User: The target is a bacterial BspA family leucine-rich repeat surface protein.

Target sequence: MKYKPQTKEELKKLVEDESIYLGDIDTSLITDMSILFYESLRKDFKGIEKWDTSNVKNMQNMFSNAVYFNHNIEKWNVSKVENMGAMFLRCLDFNQPLNDWNVSDVKDMSAMFALAESFNMPLNKWNTCNVFDMRAMFNMALNFN

Starting antibody Fv: VH: QVQLQESGPGLVKPSETLSLTCTVSGFPVSRAEWHWVRQAPGKGLEWLGVIYRTGRTRYNTPFTSRLTISVDTSKNQFSLKLSSVTAADTAVYYCAREGSFPLGHWGQGTLVTVSS VL: EIVLTQSPDFQSVTPKEKVTITCRASQSVLNFLHWYQQKPDQSPKLLIKHATTLESGIPSRFSGSGSGTDFTLTINSLEAEDAATYYCQQFLYMPFTFGQGTKLEIK

A model of the two together, with the target as the first chain:
């Protein structure tokens, strides 16, 4: 891996440069990925599936209004994440499996899939016992059953 | 600096199609969500619909059968067509650019009167 | 559909007074509630975004508060130029909706 950012700000600068392959970024030091792809115009997220998310605590708004985002991230270790509020808000095409995520530490899922019009993957394995805010979680997820 | 300007006929006959164009300068039309909002004389604001940067559209419920919003990237414009108009469609029509859900940039508005 | 109910519909006000306008949503809209000012014969102008955040270039006498269902726009020391109609808007549930408006006039 060519890059090892030590801060969220360093990581954000790297992901804004679309000439950088996302799979070349070692994210193991990052604990906060909030707003990382907020309103991103990026269409190609290849390599992001390789990210080490095991130390991440905050994914709030991570892909909010990233309208083209639809990449498989099912293998991410999200076991320490506490905030997923608006994480996929208005990801219009997003429809990837997430059922194997360990979300037991998550406290906030408000608006997580709001306006995510294509999302329709099962989440029946999720342990949401610690979630205190699920308001509008699936608002306008038109295909969600 | 982003600027939006509505254009089109100010008078439309009943049962015909109201057609408006919003010309966008200072920002690529392909990179944002674009809305139409109207205001009948002396009344409040009414959201009509949106076109997403993906080309997908969503319309307010009363308009789903009559409203079309489209984009022309070569002219940096987006447009509104409202079919089968009546006097109830007389209003000032605004185009607007969305900035992460609030409507941060508005055109000046254009009055469209539906009259014989 | 989310109904936004503003109060009052109309208020006649004196310069330098504190003015409060409320907006009540029929169900929670979280913080996806925005405030607009519309002066006579002008386009709406964004004042407050996400319930509490002042838009760049808006005077600090304007502030917003609330979350969920109950929201307030406050003008702490009214100026004559603030005579306008004010609208709240929710941007979470489709169709997006506006409140009916609150008109402020100078006494």
């Amino acid at each position: 891996m060519k890059y090892k950012p030590q801060t969220k700000e360093e990581l954000k600068k790297l992901v804004e440069d679309e000439s950088i392959y996302l799979g070349d970024i070692d994210t193991s030091l990052i604990t906060d990925m909030s707003i990382l792809f907020y309103e991103s115009l990026r269409k190609d997220f290849k390599g992001i599936e390789k990210w080490d998310t095991s130390n991440v605590k905050n994914m709030q708004n991570m892909f909010s209004n990233a309208v083209y985002f639809n990449h498989n991230i099912e293998k991410w270790n999200v076991s320490k994440v506490e905030n997923m509020g608006a994480m996929f808000l208005r990801c219009l095409d997003f429809n990837q499996p997430l059922n194997d995520w360990n979300v037991s530490d998550v406290k906030d899922m408000s608006a997580m899939f709001a306006l995510a019009e294509s999302f329709n993957m099962p989440l029946n394995k999720w342990n949401t016992c610690n979630v205190f805010d699920m308001r509008a979680m699936f608002n306008m997820a038109l295909n969600f059953n | 600096q982003v600027q939006l300007q509505e254009s089109g006929p100010g008078l439309v006959k009943p049962s015909e199609t109201l057609s408006l164009t919003c010309t966008v300068s200072g920002f690529p039309v392909s990179r944002a969500e674009w809305h139409w909002v109207r205001q009948a004389p002396g009344k409040g604001l009414e959201w009509l619909g949106v076109i997403y940067r993906t080309g997908r559209t969503r319309y307010n419920t009363p308009f789903t059968s009559r409203l079309t919003i489209s984009v022309d990237t070569s002219k940096n414009q987006f447009s509104l067509k409202l079919s089968s108009v009546t006097a109830a469609d007389t209003a000032v029509y605004y185009c607007a650019r969305e900035g992460s859900f609030p409507l941060g940039h508005w055109g000046q508005g254009t009055l469209v009167t539906v009259s014989s | 559909e989310i109904v936004l109910t503003q109060s009052p519909d109309f208020q006649s006000v004196t310069p330098k007074e504190k003015v409060t306008i409320t907006c009540r949503a029929s169900q929670s809209v979280l913080n996806f509630l925005h405030w607009y000012q519309q002066k006579p014969d002008q386009s709406p102008k964004l004042l407050i975004k996400h319930a509490t955040t002042l838009e760049s270039g808006i005077p600090s006498r304007f502030s917003g508060s609330g979350s969920g269902t109950d929201f307030t726009l406050t003008i702490n020391s009214l100026e004559a130029e603030d005579a306008a109609t004010y609208y709240c808007q929710q941007f979470l549930y489709m169709p997006f909706t506006f409140g009916q408006g609150t008109k402020l006039e100078i006494k």

All structures and binding outcomes here are computed predictions, not measurements.

The first round is H:p.Arg31Glu, with H: and L: marking the antibody's heavy and light chains, each numbered sequentially. What happens?

Advisor: Predicted binding is reduced. H:Arg31, in CDR-H1, rests against target Leu41, whereas glutamate finds no lasting contact. The backbone hydrogen bond from H:Arg53 to target Tyr68 also disappears. Arginine's longer hydrocarbon stem probably suits the leucine better, and the starting sequence remains the working design.

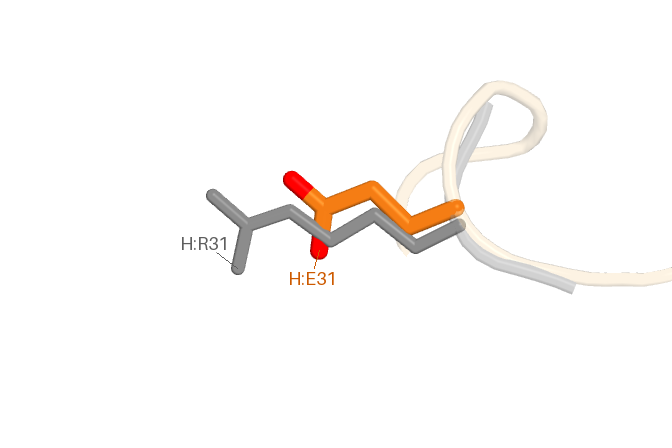
H:p.Arg31Glu, with the old binder overlaid on the new pose, the old side chain gray and the new orange; target residues, blue in other close-ups, are too distant to draw. Here and below, any dashes link polar atoms that lie close in one sampled model; the text goes by what most predictions agree on, which may be fewer bonds.

User: What about H:p.Glu33His, in the same loop?

Advisor: This variant is predicted to bind more tightly. Glutamate only grazes target Asn65, Val67 and Arg90, while histidine forms a hydrogen bond to Asn65. H:Arg53 also gains one to that residue's backbone, suggesting a better polar fit in this area. The working design takes on H:His33.

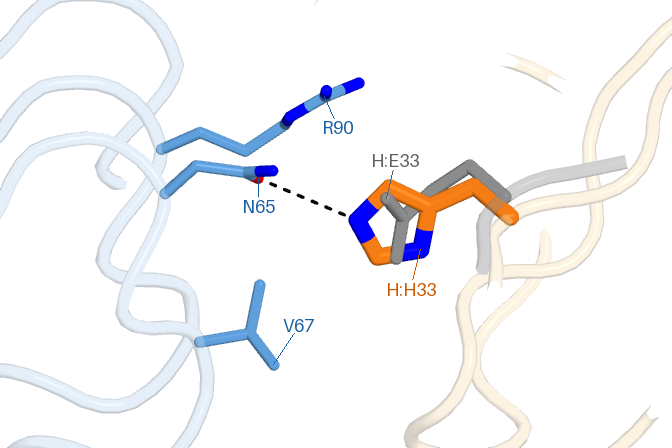
H:p.Glu33His with target Asn65, Val67 and Arg90.

User: How does H:p.Arg58Asp fare?

Advisor: It scores far below the working design. H:Arg58, in CDR-H2, lies against target Glu117 and forms a salt bridge with it. With aspartate, the complex cannot be modelled reliably, so its contacts are unknown. Trading attraction for repulsion may contribute in this version of the antibody. Arginine stays.

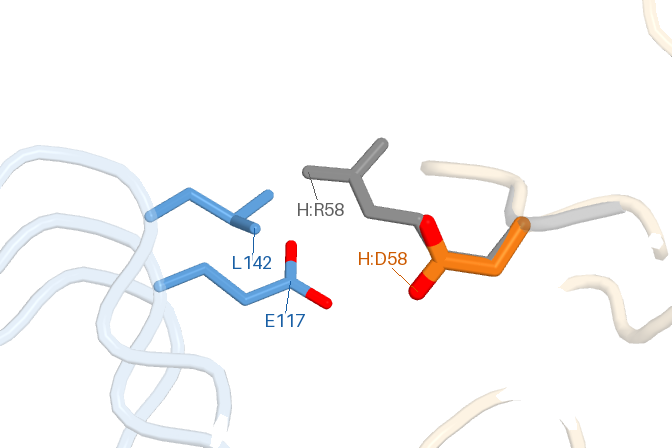
H:p.Arg58Asp overlaid on the earlier design's pose, with target Glu117 and Leu142.

User: And H:p.His33Gln?

Advisor: Predicted binding is much weaker. Glutamine gives up histidine's hydrogen bond to target Asn65 and only brushes target Leu92. H:Tyr52 loses target Arg90, and H:Arg53 loses target Leu41 and the Asn65 backbone. New contacts, H:Tyr52 with target Glu117 and H:Arg58 with target Leu142, apparently do not compensate. Polarity alone seems insufficient here, so histidine is kept.

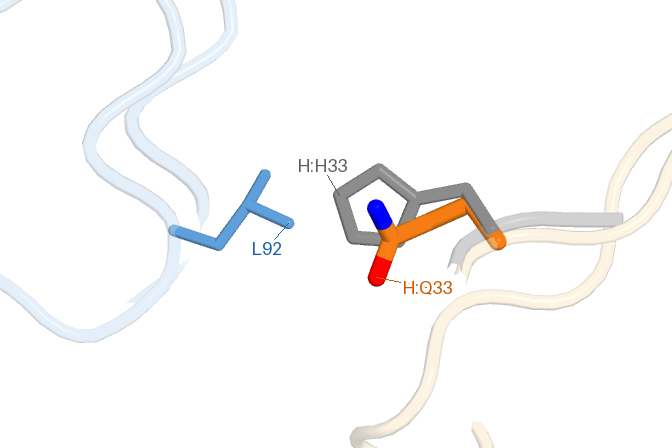
H:p.His33Gln with target Leu92, the old binder overlaid on the new pose.

User: What does H:p.Arg53Glu do?

Advisor: It is predicted to impair binding. In CDR-H2, H:Arg53 hydrogen-bonds to the backbones of target Ser40 and Asn65, touches target Leu41 and Val67, and bonds to target Tyr68 through its own backbone. Glutamate sits against Leu41 and Tyr68 with none of those hydrogen bonds. A carboxylate may be poorly suited to these largely nonpolar neighbours, and the mutation is dropped.

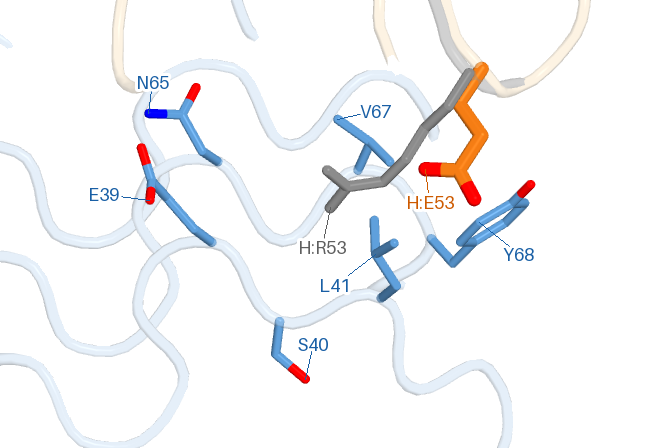
H:p.Arg53Glu with target Glu39, Ser40, Leu41, Asn65, Val67 and Tyr68.

User: What happens with H:p.Phe101Lys, in CDR-H3?

Advisor: Predicted binding is sharply reduced. H:Phe101 nestles against target Asn65, Leu89 and Arg90, while the lysine variant has no dependable placement on the target. Losing a broad hydrophobic ring and bringing a positive charge near Arg90 are both plausible causes. Phenylalanine remains.

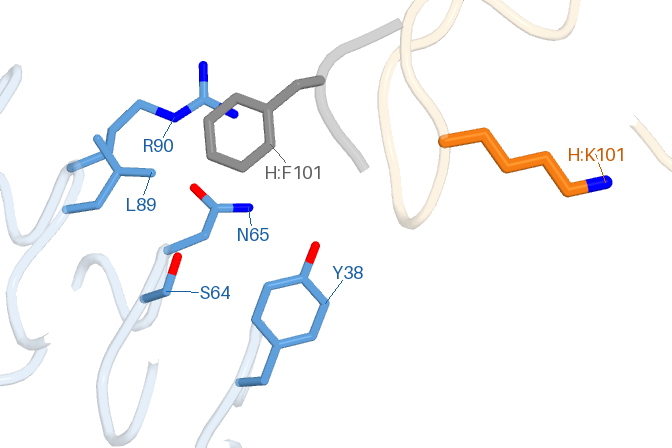
H:p.Phe101Lys overlaid on the earlier design's pose, with target Tyr38, Ser64, Asn65, Leu89 and Arg90.

User: On the light chain, how does L:p.Tyr93Asn compare?

Advisor: It scores below the working design. L:Tyr93, in CDR-L3, leans on target Asn139, whereas asparagine contacts target Met140. The backbone hydrogen bond from L:Leu92 to target Asn139 is lost, as is the contact of L:Phe96 with target Leu115. The aromatic ring may help seat the whole loop, and it is retained.

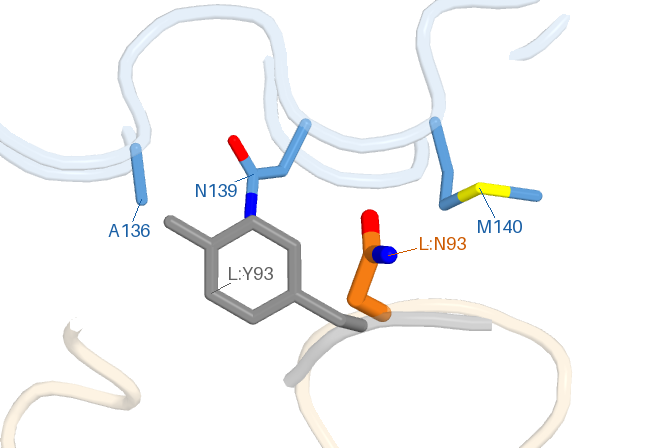
L:p.Tyr93Asn with target Ala136, Asn139 and Met140.

User: What is the result of H:p.Arg53Ala?

Advisor: Predicted binding is improved. Alanine keeps the backbone hydrogen bond to target Tyr68 but gives up arginine's contacts with target Ser40, Leu41, Asn65 and Val67. Those losses do not explain a gain. Perhaps a small, neutral residue preserves the useful bond without the cost of confining a long, charged side chain. H:Ala53 joins H:His33 in the working design.

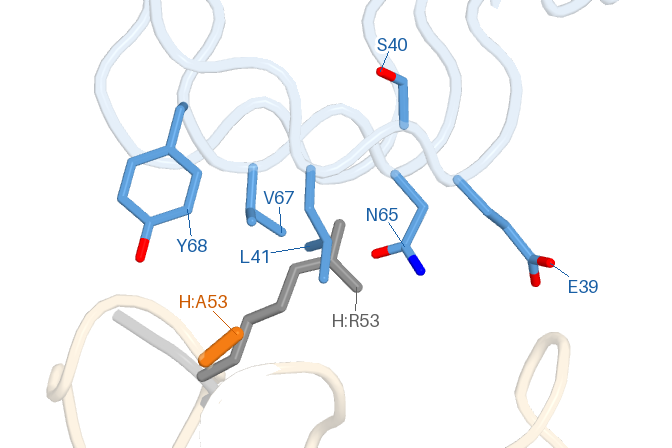
H:p.Arg53Ala with target Glu39, Ser40, Leu41, Asn65, Val67 and Tyr68.

User: And H:p.Ala53Phe at that same position?

Advisor: This variant is predicted to bind far more weakly. Alanine's backbone bonds to target Tyr68, but with phenylalanine no trustworthy arrangement emerges. The rigid ring may be too bulky for the space, which would fit alanine also outscoring arginine and glutamate. Alanine stays.

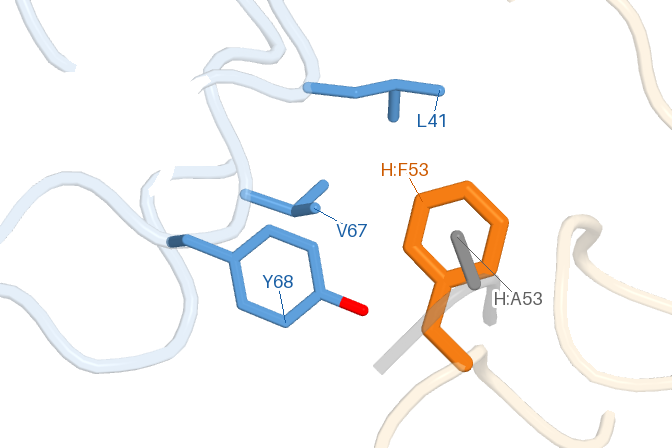
H:p.Ala53Phe with target Leu41, Val67 and Tyr68.

User: How about L:p.Leu92Met?

Advisor: Predicted binding is weaker. At this CDR-L3 position, both residues touch target Ala136 and make a backbone hydrogen bond to target Asn139, so the contacts leave the difference unexplained. Branched leucine may simply fit better than the more flexible methionine. The working design keeps L:Leu92.

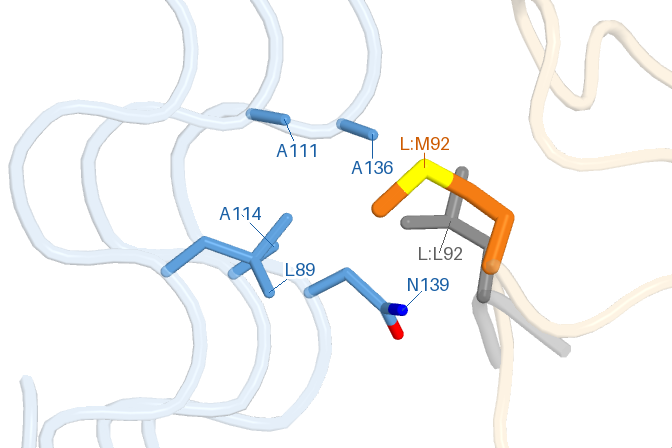
L:p.Leu92Met with target Leu89, Ala111, Ala114, Ala136 and Asn139.

User: What does L:p.Tyr93Phe give?

Advisor: Predicted binding is essentially unchanged. Phenylalanine rests on target Asn139 just as tyrosine does. Together with the asparagine result, this suggests that the ring matters and the hydroxyl adds little. With no clear advantage to switching, tyrosine remains.

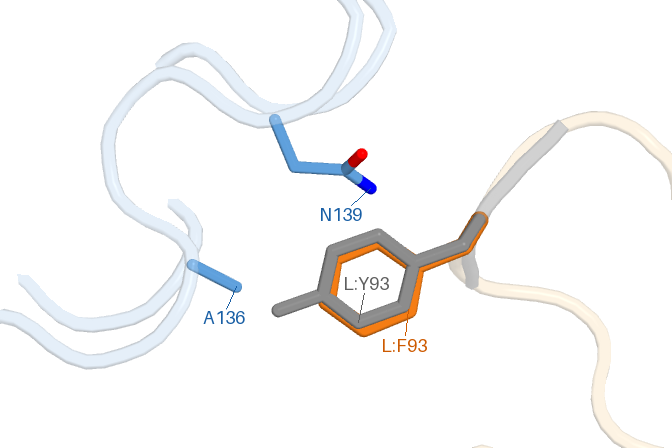
L:p.Tyr93Phe with target Ala136 and Asn139.

User: What does H:p.Arg58Asp do in the current working design?

Advisor: This time it is predicted to improve binding. Arginine's packing and salt bridge with target Glu117 are lost, and aspartate puts a like charge nearby, which is normally unfavourable. However, H:Arg56 gains a hydrogen bond to target Ser118.

The only sequence difference from the earlier round with this mutation is H:Ala53, which may let CDR-H2 settle differently, though the contacts only partly explain the reversal. H:Asp58 is carried forward.

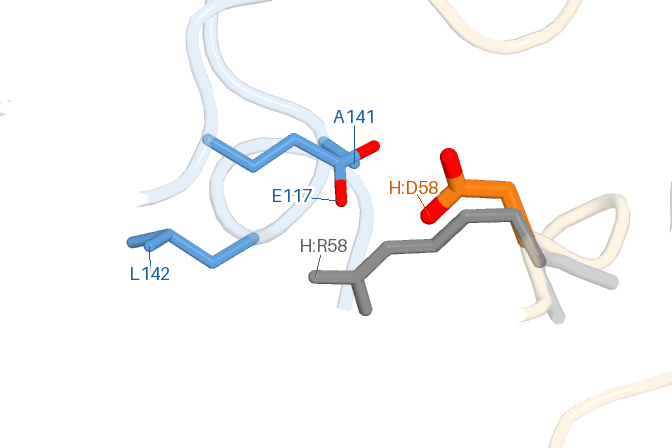
H:p.Arg58Asp with target Glu117, Ala141 and Leu142.

User: How does H:p.His33Ser turn out?

Advisor: Serine scores below histidine. In the working design, H:His33 now lies against target Val67 rather than bonding to target Asn65, and serine makes no consistent contact. It is probably too short to reach. Since glutamate and glutamine also score lower, the ring's shape may be what counts. Histidine is retained.

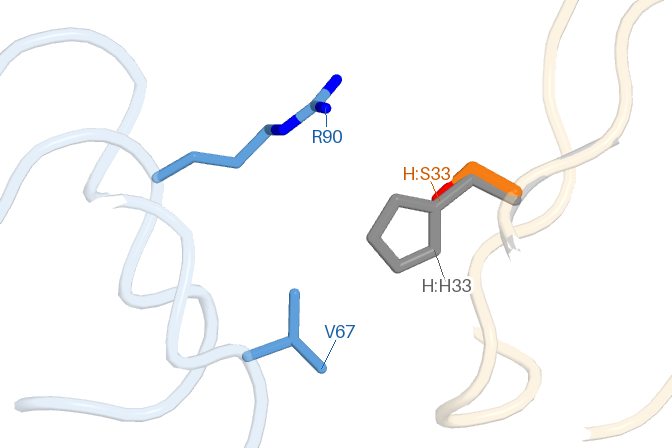
H:p.His33Ser with target Val67 and Arg90.

User: And H:p.Thr54Val, in CDR-H2?

Advisor: The mutation reduces predicted binding. Threonine and valine are similar in shape and both sit against target Val67 and Tyr68, so the contacts offer no explanation. Threonine's hydroxyl might favour the loop's conformation or its hydration. H:Thr54 stays.

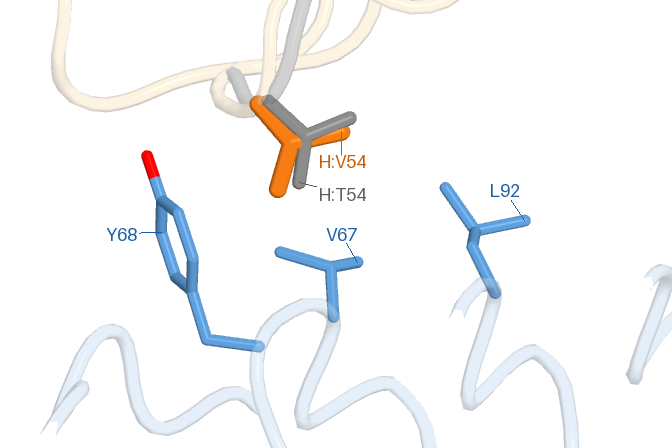
H:p.Thr54Val with target Val67, Tyr68 and Leu92.

User: What follows from H:p.Tyr52Ile?

Advisor: Predicted binding is greatly reduced. H:Tyr52, also in CDR-H2, spans target Arg90 and Leu92, while isoleucine contacts target Val67 and Leu92. H:Glu98 gains a hydrogen bond to target Asn65, but H:Arg56 loses its bond to target Ser118 and L:Leu92 parts from target Ala136. A flat ring probably covers Arg90 in a way that a branched side chain cannot. Tyrosine is kept.

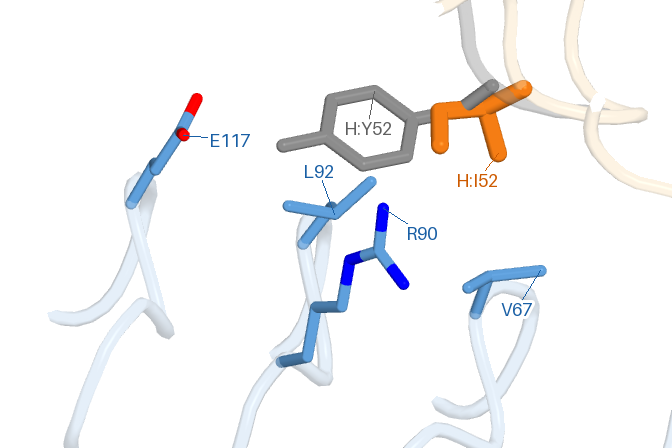
H:p.Tyr52Ile with target Val67, Arg90, Leu92 and Glu117.

User: What about H:p.Pro102Tyr, in CDR-H3?

Advisor: Predicted binding is stronger. Neither proline nor tyrosine keeps a contact with the target, so the effect appears indirect. Removing proline's backbone constraint might help the loop present its neighbours H:Ser100 and H:Phe101, but that is conjecture. H:Tyr102 enters the working design.

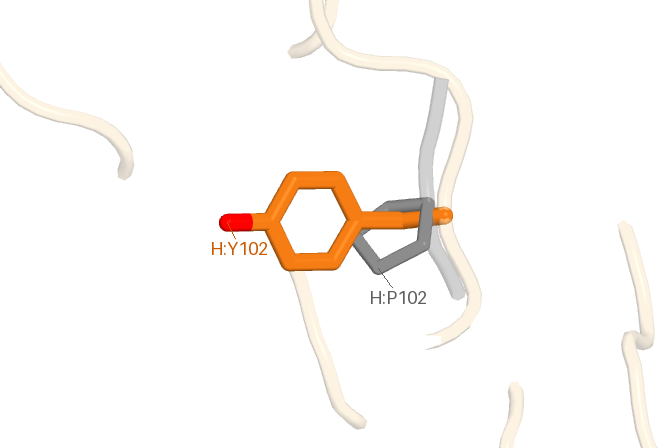
H:p.Pro102Tyr, with no target residue near enough to draw.

User: How does L:p.Phe91Gln compare?

Advisor: It scores about level with the working design. Either residue at this CDR-L3 position only skims target Arg90 and Leu115, which may be why exchanging a ring for an amide matters so little. The mutation is not adopted.

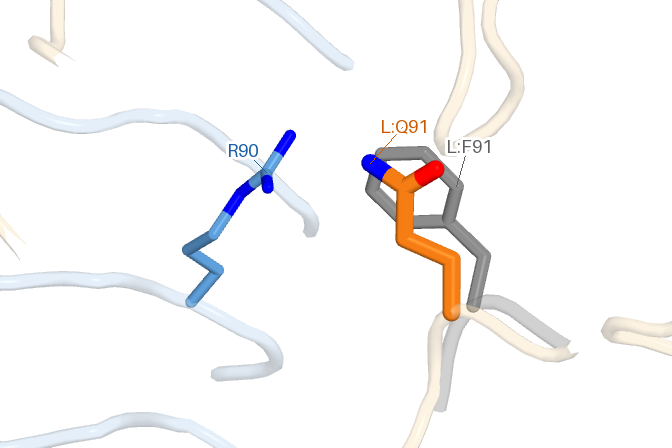
L:p.Phe91Gln with target Arg90.

User: Which design ranks highest overall?

Advisor: The one carrying H:p.Glu33His/p.Arg53Ala/p.Arg58Asp/p.Pro102Tyr, with the light chain unaltered. Its predicted binding is much stronger than that of the starting antibody, and its interface is modelled with confidence.

Final sequence: VH: QVQLQESGPGLVKPSETLSLTCTVSGFPVSRAHWHWVRQAPGKGLEWLGVIYATGRTDYNTPFTSRLTISVDTSKNQFSLKLSSVTAADTAVYYCAREGSFYLGHWGQGTLVTVSS VL: EIVLTQSPDFQSVTPKEKVTITCRASQSVLNFLHWYQQKPDQSPKLLIKHATTLESGIPSRFSGSGSGTDFTLTINSLEAEDAATYYCQQFLYMPFTFGQGTKLEIK

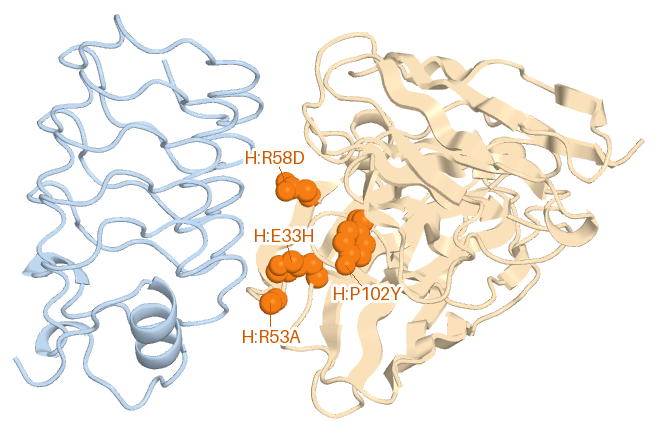
The whole final complex, with the target pale blue, the binder pale orange and the side chains that differ from the start as orange spheres.

User: What does this target want from a binder?

Advisor: The predictions favour aromatic rings against target Leu89, Arg90 and Leu92, supplied by H:Tyr52 and H:Phe101. Around target Val67 and Tyr68, they favour histidine at H:33, threonine at H:54 and a small residue at H:53 whose backbone can bond to Tyr68. Near target Ala136 and Asn139, they prefer leucine at L:92 and either tyrosine or phenylalanine at L:93.

The modelled interface also has salt bridges from H:Glu98 to target Arg90 and from H:Arg56 to target Asp93 and Glu117. H:Ser100 and L:Ser28 hydrogen-bond to target Glu39 and Arg135, respectively, while L:Phe32, L:Met94 and L:Phe96 add hydrophobic contacts. None of these positions is varied, so their importance is inferred from structure alone.

The predictions argue against glutamate at H:31 or H:53, a bulky ring at H:53, and giving up the rings at H:33, H:52, H:101 or L:93. They also show the limits of judging by contacts: tyrosine is favoured over proline at H:102 without a lasting target contact, and aspartate at H:58 is favoured with H:Ala53 but strongly disfavoured with H:Arg53.